# Fitting a minibinder to a GyrI-like domain

A phenylalanine stands out in this site, its aromatic ring set in a loop beside strands that carry both hydrophobic and charged side chains. The target is a GyrI-like domain-containing protein from Methanobrevibacter, possibly just one domain of it, and the binder is a helical minibinder of 81 residues.

Target sequence: MDMEIKEKIIPENLVALLEYSGDGLNNTLFELFEWAKESKVKIQGAPFSVFKNFNSEKEVHYCGVSIRGDDLKVPDCISIKSFSKHLVLSSIHVGSHDSAYKTYDEIVEYAGENNYTVLDTSYLVFFNNPLYTDKDHLISDVQVNVLKD

Starting binder: FKIELTKENLEKLIDVIDDEVEKHPEYMGLLLKARQHLENFISGNAGSPEAMYEDVLKVLEIIIKEDPEKYKDVKEAVEAI

Structure prediction before any mutation:
């Protein structure tokens, strides 16, 4: 499988975010999905994680879903945000979240060779659902936020 | 696509995807990414639609290679979009 690095423009989108740390991703995804179901909120995109400094195990992370809705009533722990249009370098990663750092490092190397400035925000967009998929069979889009020099 | 690309038909495809997501939660990310592409197309809020579509096709290729019989219906649903 050819895992080429691509430049993408991600359009603005409304998201619901829930904080997690450590190995809490699956529990946090479950809480977001249950909230959307109970609140009758439409999930409109793949679930994802957002990272400040991708390789830091000690940073607080966010689990998110793209949503549709106006005037949503949310628990205090869930944040509704509008992500503005942004530029990423991305590559598809097959395997566990723990091995995604290799794909991230490849993207950062590519960015340095191709006149991009790497920003500290990154995303892991889940094509198959981590709640139902063995870690070794996860398929994710690793997205690194960049500016074009 | 074999379907006329009107707003009404794209909204019907979104409804089909919503039903398939409930039936196949293990493929949720792939189906919802296709759904998001359709919504962005309808609303005129498309960023890089070709790159996003290529990602969906590449993921579908990986999944089908691993188990062609299991994922046949998912492939058909995505390709109907």
């Amino acid at each position: 499988m050819d895992m080429e690095i691509k430049e993408k423009i991600i359009p603005e989108n409304l998201v619901a975010l829930l904080e997690y740390s450590g190995d809490g991703l699956n529990n946090t995804l479950f809480e977001l999905f249950e909230w959307a179901k109970e609140s009758k909120v439409k999930i409109q995109g793949a679930p994802f994680s957002v990272f400040k400094n991708f390789n830091s195990e000690k940073e607080v992370h966010y689990c998110g879903v793209s949503i549709r809705g106006d005037d949503l009533k949310v628990p205090d722990c869930i944040s509704i945000k509008s992500f503005s249009k942004h530029l990423v370098l991305s590559s598809i990663h097959v395997g566990s979240h723990d091995s995604a750092y290799k794909t991230y490092d490849e993207i950062v190397e590519y960015a340095g060779e191709n006149n991009y400035t790497v920003l500290d925000t990154s995303y892991l967009v889940f094509f198959n659902n981590p709640l139902y998929t063995d870690k070794d069979h996860l398929i994710s889009d690793v997205q690194v936020n960049v500016l074009k020099d | 696509f074999k379907i006329e690309l009107t707003k009404e038909n794209l909204e019907k495809l979104i409804d089909v995807i919503d039903d398939e997501v409930e039936k196949h939660p293990e493929y949720m990310g792939l189906l919802l990414k296709a759904r998001q592409h359709l919504e962005n197309f309808i609303s005129g809020n498309a960023g890089s639609p070709e790159a996003m579509y290529e990602d969906v096709l590449k993921v579908l290729e990986i999944i089908i290679k691993e188990d062609p019989e299991k994922y046949k219906d998912v492939k058909e649903a995505v390709e109907a979009i």

All structures and binding effects here come from computation, not experiment.

In the starting model, the binder's helices 2 and 3 both touch that phenylalanine, the target's F127. Each mutant is made from, and compared with, the best design so far, called the template.

## A51R

What happens when a small alanine in helix 3 becomes arginine?

Result: A51R is predicted to weaken binding, and the mutant has no reliable pose. In the template, A51 rests against the target's K8. A long, positive side chain probably suits neither the space nor the charge beside that lysine, though the uncertain pose cannot confirm this.

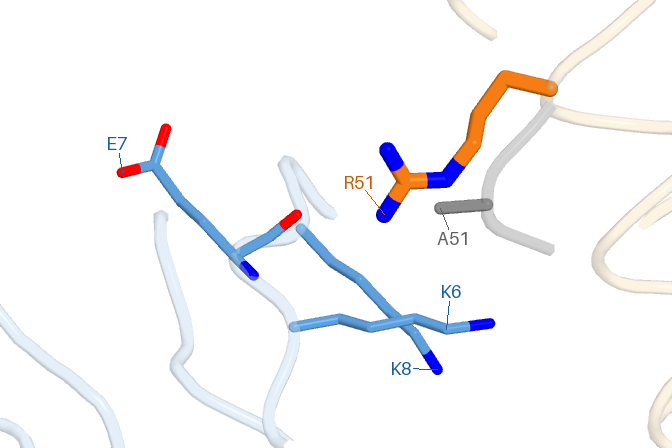
A51R laid onto the template's pose near the target's K6, E7 and K8, with the old side chain gray, the new one orange and target residues blue. Here and below, any dashes link polar atoms that lie close in one sampled model; the text goes by what most predictions agree on, which may be fewer bonds.

## P25Y

Can tyrosine replace the proline in the loop before helix 2?

Result: P25Y is predicted to be deleterious. P25 lies against the target's Y132, and although another aromatic ring might seem a natural partner, the mutant cannot be placed with confidence. Proline restricts the backbone, so removing it may loosen the loop.

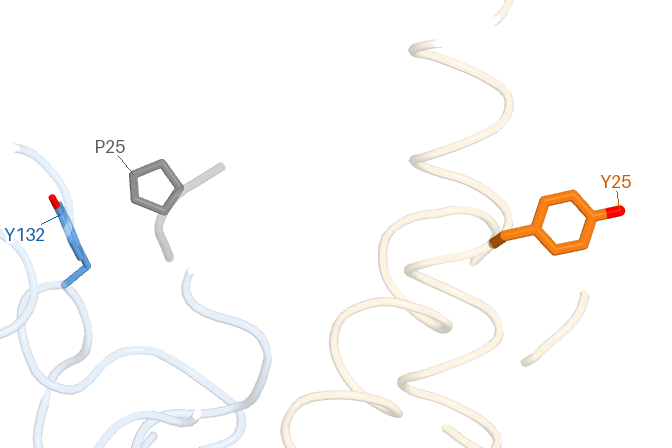
P25Y laid onto the template's pose, with the target's Y132.

## D55H

What does histidine do in place of an aspartate in helix 3?

Result: Predicted binding is weaker with D55H, and the pose is uncertain. D55 forms salt bridges with the target's K6 and K8 and touches I92, although it also lies near the target's negative D141. Histidine is bulkier and mostly uncharged, so it would be unlikely to hold the lysines.

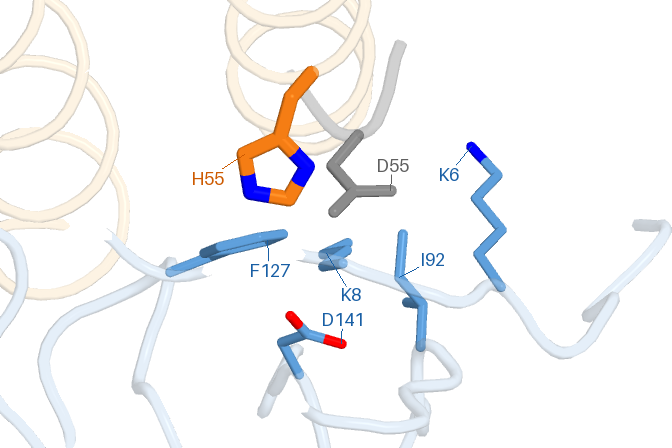
D55H laid onto the template's pose among the target's K6, K8, I92, F127 and D141.

## P25V

How does valine, closer to proline in size, fare at position 25?

Result: P25V is predicted to diminish binding. Again no dependable pose emerges, so the fate of the contact with the target's Y132 is unknown. With both a large and a small replacement faring poorly, proline's backbone constraint is a likelier explanation than size.

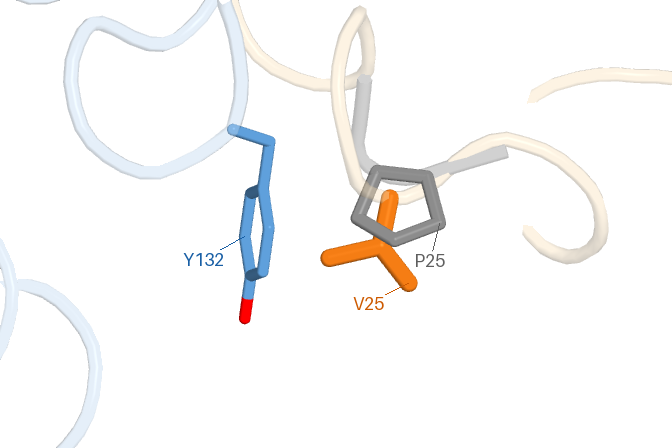
P25V beside the target's Y132.

## Y27W

What follows from enlarging the aromatic ring at loop position 27?

Result: Y27W is predicted to be neutral. Y27 only grazes the target's F127, whereas tryptophan lies against N128 and I139. The binder's L30 gains packing on F127, but its I63 leaves I139, so the changes may cancel. The starting design remains the template.

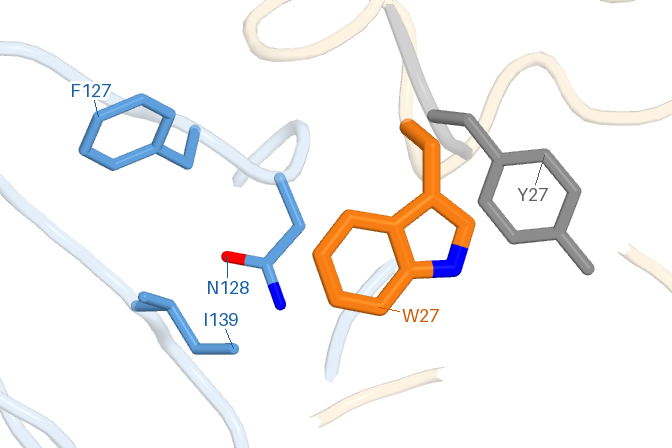
Y27W with the target's F127, N128 and I139.

## N40R

What if an asparagine in helix 2 becomes arginine?

Result: N40R is predicted to strengthen binding. N40 hardly reaches the target's P11, while arginine packs against it, plausibly using the hydrocarbon part of its longer side chain. Elsewhere, the binder's M28 meets the target's P47, and its R35 is no longer close to the like-charged target R68. This mutant becomes the template.

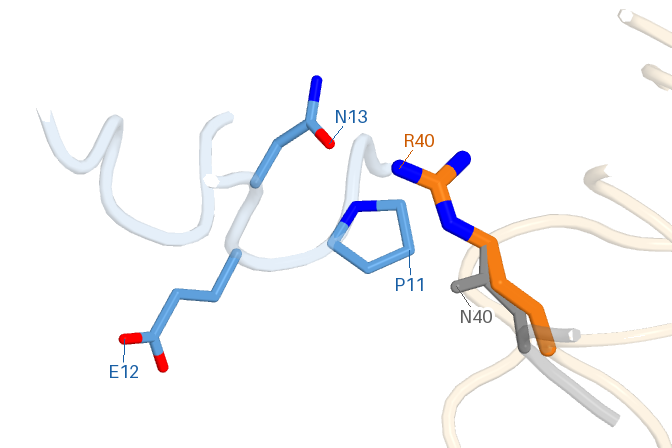
N40R with the target's P11, E12 and N13.

## D18E

How much can one extra methylene matter in helix 1?

Result: D18E is predicted to boost binding greatly. D18 forms a salt bridge with the target's K42, yet E18 has no lasting contact with the target at all.

The gains lie elsewhere: the binder's Q36 hydrogen-bonds to the backbone of target Q44, and its I62 packs against target V94. Meanwhile, the binder's P25 leaves target Y132, its M28 leaves F33 and P47, and its E54 approaches the like-charged target E4. The binder may be settling differently, but the contacts do not clearly account for so large an effect. The template now carries D18E/N40R.

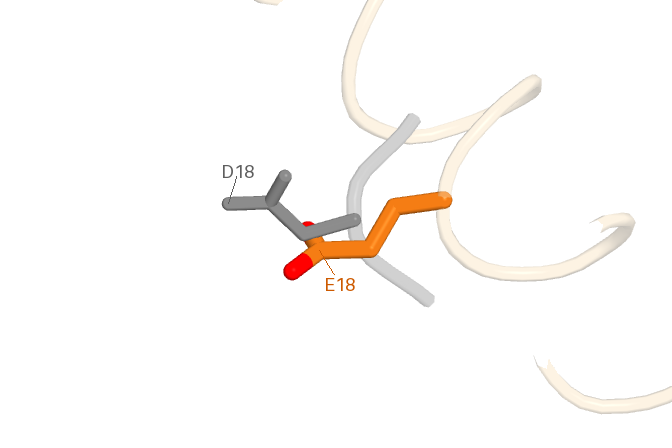
D18E with the old binder laid onto the new pose, and no target residue near enough to draw.

## S48A

What does removing a hydroxyl do in the loop before helix 3?

Result: S48A is predicted to be strongly deleterious. S48 packs against the target's K8 and hydrogen-bonds to the backbone of I9 through both its own backbone and its side chain. Alanine only brushes these residues.

Despite some new packing elsewhere, the binder also loses the hydrogen bonds from R40 to target N13 and from A51's backbone to target K6, and its M52 leaves target I10. The hydroxyl seems to fasten this loop to the target strand.

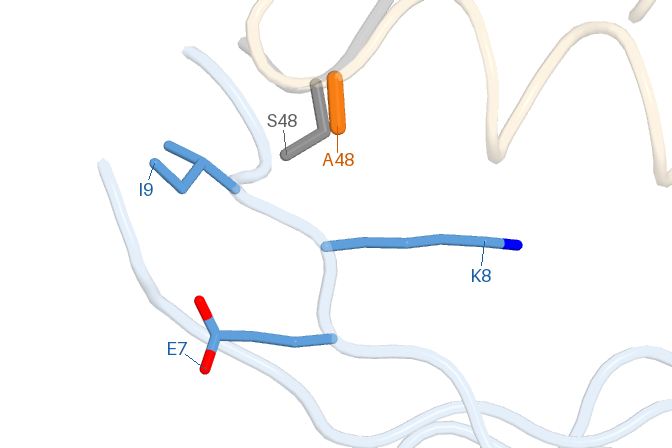
S48A with the target's E7, K8 and I9.

## A46D

What is the effect of a negative charge nearby in the same loop?

Result: A46D is predicted to leave binding about the same. Alanine and aspartate both merely skim the target's I9 and P11, so there seems to be room for the charge but no partner for it. The hydrogen bond from the binder's R40 to target N13 disappears at little apparent cost. The substitution is not kept.

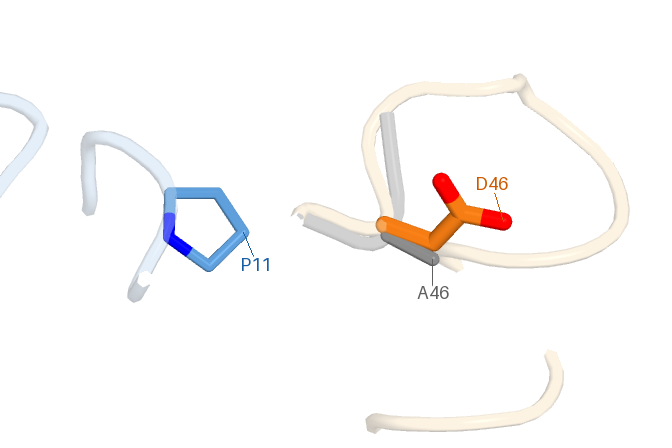
A46D beside the target's P11.

## R40F

Can phenylalanine stand in for arginine at position 40?

Result: R40F is predicted to be neutral. The ring keeps the packing on the target's P11 but cannot make arginine's hydrogen bond to N13. The binder's L32 gains a contact with target I43, and its Q36 a hydrogen bond to target S66. Covering P11 may be what counts here, since arginine and phenylalanine both do it and asparagine scarcely does. The template keeps R40.

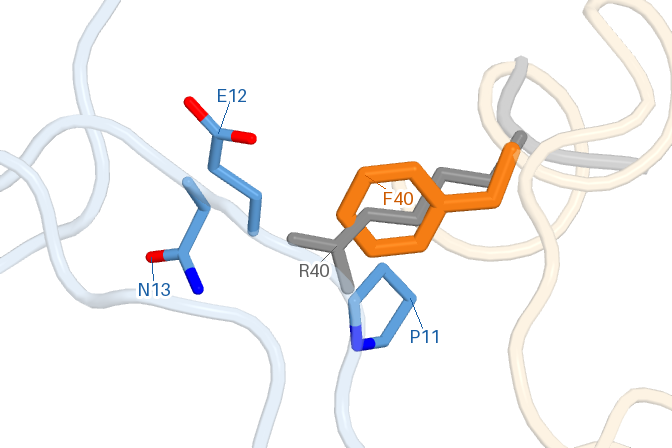
R40F with the target's P11, E12 and N13.

## Y71F

What happens when a tyrosine in helix 4 loses its hydroxyl?

Result: Predicted binding is stronger with Y71F. Neither ring makes a persistent contact with the target, and the new interaction is a hydrogen bond elsewhere, from the binder's E39 to the target's Q44. An indirect effect through the binder's own packing is possible, but the contacts leave the cause open. The template becomes D18E/N40R/Y71F.

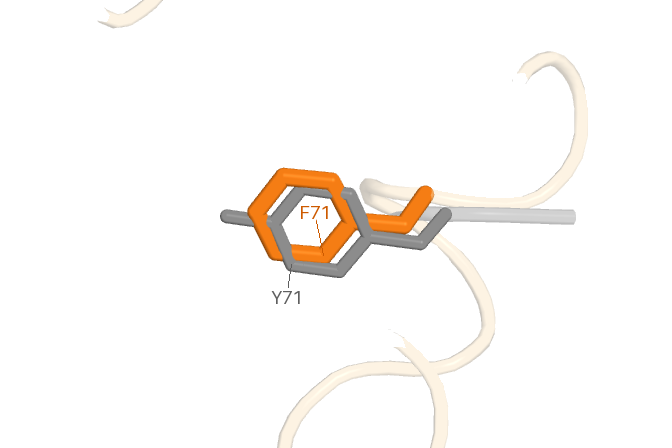
Y71F, with no target residue close enough to be shown.

## Y27Q

How does a flexible, polar side chain compare with tyrosine at position 27?

Result: Y27Q is predicted to weaken binding. In this template Y27 packs against the target's N128, while glutamine makes only glancing contact with F127 and N128. New packing of the binder's L30 on target F127, and of I63 on target I139, does not compensate. Since tryptophan is tolerated in the starting design, a broad aromatic surface appears useful here.

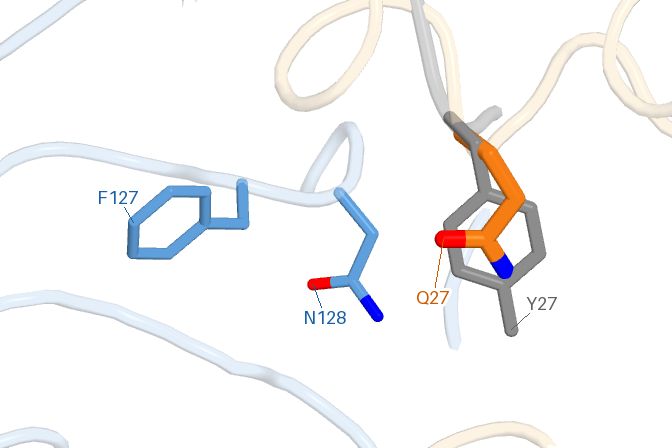
Y27Q with the target's F127 and N128.

## S48Y

What if position 48 carries its hydroxyl on an aromatic ring?

Result: S48Y is predicted to diminish binding sharply. Tyrosine packs against the target's E7, K8 and I9 and hydrogen-bonds to E7, but serine's bonds to the I9 backbone are gone. As with alanine, the binder's R40, A51 and M52 lose their links to target N13, K6 and I10, respectively. Extra surface seems a poor exchange for a hydroxyl held close to the main chain.

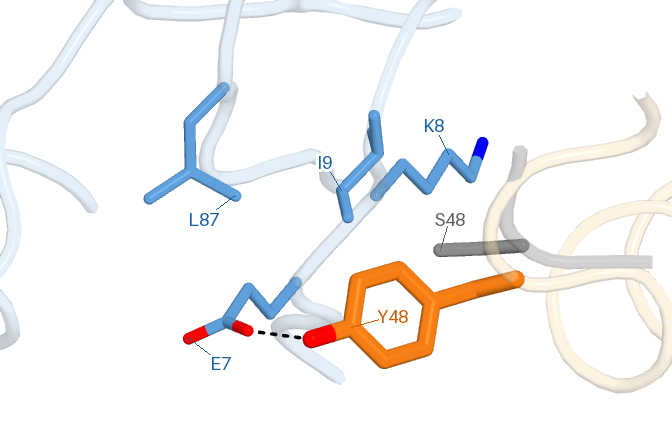
S48Y with the target's E7, K8, I9 and L87.

## D55R

What comes of reversing the charge at position 55?

Result: Predicted binding is far weaker with D55R, and no trustworthy pose is found. Arginine might in principle pair with the target's D141, but it would replace aspartate's salt bridges to K6 and K8 with repulsion. The lysines appear to dictate the preferred charge.

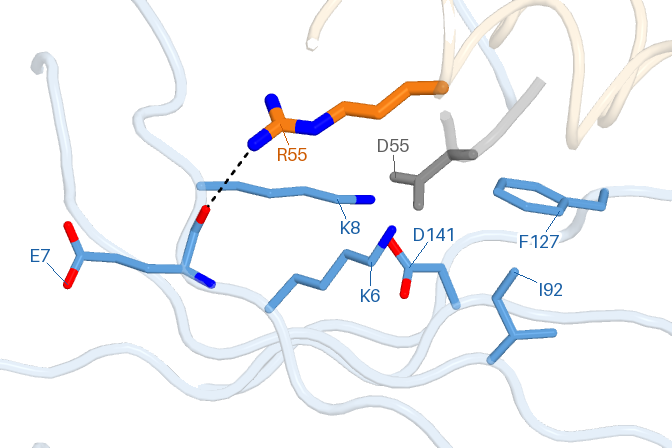
D55R among the target's K6, E7, K8, I92, F127 and D141.

## A46G

Does it matter if position 46 has no side chain at all?

Result: A46G is predicted to be highly deleterious. A46 has only faint contact with the target's I9 and P11, and glycine keeps a trace of the latter. However, the binder's S48 loses its packing on target K8 and its backbone bond to I9, and R40 lets go of target N13. Because aspartate is tolerated, the likely problem is glycine's flexibility, which may unsettle the loop that presents S48.

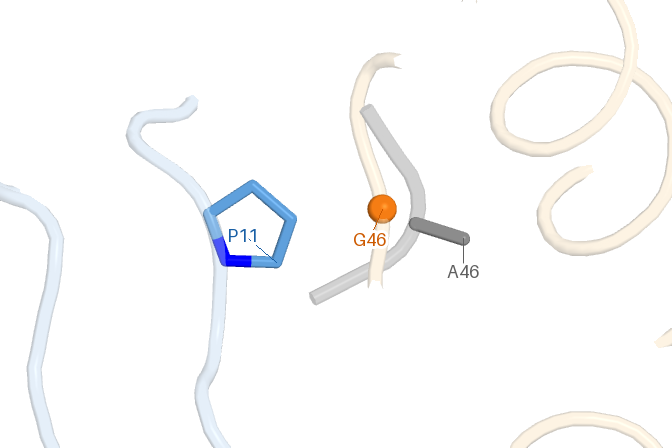
A46G beside the target's P11.

## E26K

What does swapping glutamate for lysine do at loop position 26?

Result: E26K is predicted to weaken binding substantially. Lysine retains glutamate's backbone hydrogen bond to the target's N129 and its packing on Y132, and it adds T133. The binder's P25, M28 and L30 gain packing too.

Farther away, though, the binder's Q36 and E39 lose their hydrogen bonds to target Q44, and its I62 leaves target V94. This partly undoes the changes seen with D18E and Y71F, suggesting a shifted pose. The local contacts do not explain why.

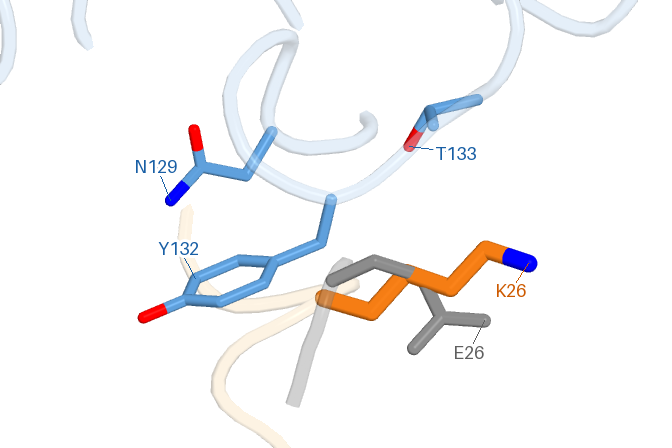
E26K with the target's N129, Y132 and T133.

## E54Y

What happens when a glutamate in helix 3 becomes tyrosine?

Result: E54Y is predicted to be neutral. The salt bridge from E54 to the target's K6 gives way to a light touch. That bridge may be dispensable because the binder's D55 also pairs with K6. The template is unchanged.

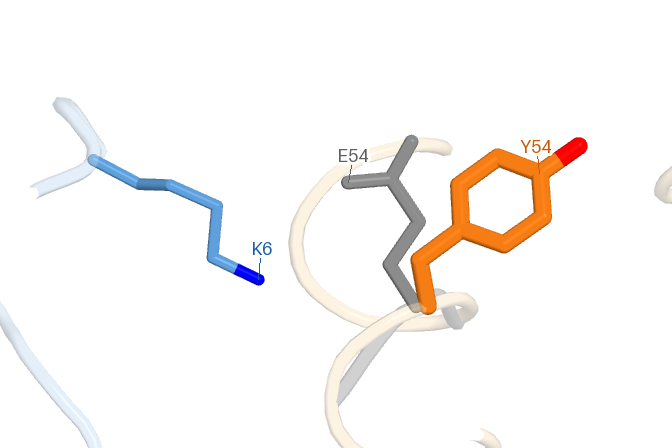
E54Y beside the target's K6.

## D55E

How does position 55 respond to the same charge on a longer side chain?

Result: D55E is predicted to diminish binding greatly. Glutamate keeps the salt bridge to the target's K8 and stays near D141, but loses K6 and I92. The binder's S48 also loses its backbone bond to target I9, and its E39 and R40 lose their hydrogen bonds to target Q44 and N13. Taken with histidine and arginine, this suggests that the position needs both a negative charge and a short reach.

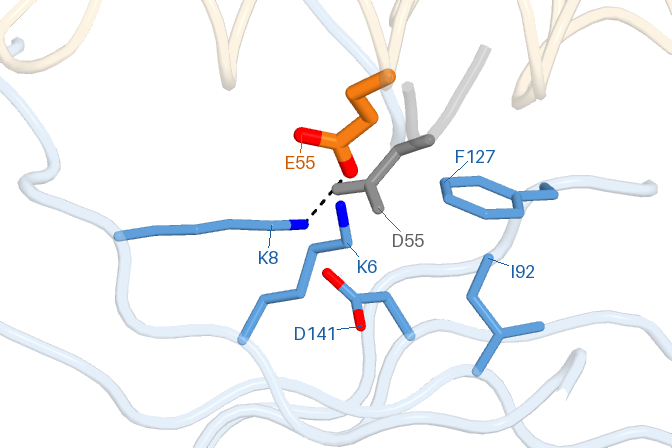
D55E among the target's K6, K8, I92, F127 and D141.

## The resulting design

The best design is D18E/N40R/Y71F. Its predicted binding is far stronger than that of the starting design, and its interface is modelled with confidence.

Final binder: FKIELTKENLEKLIDVIEDEVEKHPEYMGLLLKARQHLERFISGNAGSPEAMYEDVLKVLEIIIKEDPEKFKDVKEAVEAI

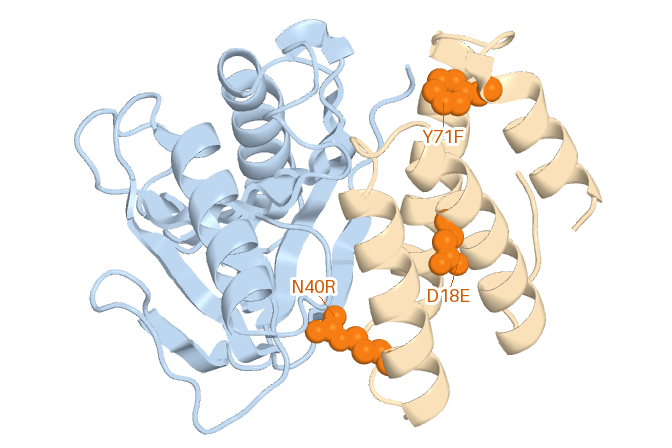
The whole final complex, with the target pale blue, the binder pale orange and the side chains that differ from the start as orange spheres.

## What this target wants

The predictions favor a precise fit along the target strand from K6 to I10. The binder's position 55 calls for aspartate to bridge the target's K6 and K8, and position 48 for serine to bond to the backbone of target I9. Alanine suits binder position 51, while position 40 benefits from a side chain large enough to cover target P11, whether arginine or phenylalanine.

Near the target loop containing F127, the predictions favor glutamate at binder position 26, an aromatic ring at 27 and, at least in the starting design, proline at 25. Away from direct contact, they favor E18 and F71, for reasons that remain unclear.

The final model also places the binder's K33, V59 and I62 against the hydrophobic patch of target F127, I139 and V94, with L30 bonded to F127's backbone. The binder's Q36 and E39 hydrogen-bond to target Q44, and E39 pairs with target R68. These binder positions are not varied here, so their preferences are untested.

The predictions argue against glycine at binder position 46, arginine at 51 or 55, lysine at 26, and even a slightly longer acid at 55. There is more freedom at 54, which accepts tyrosine, and at 46, which accepts aspartate.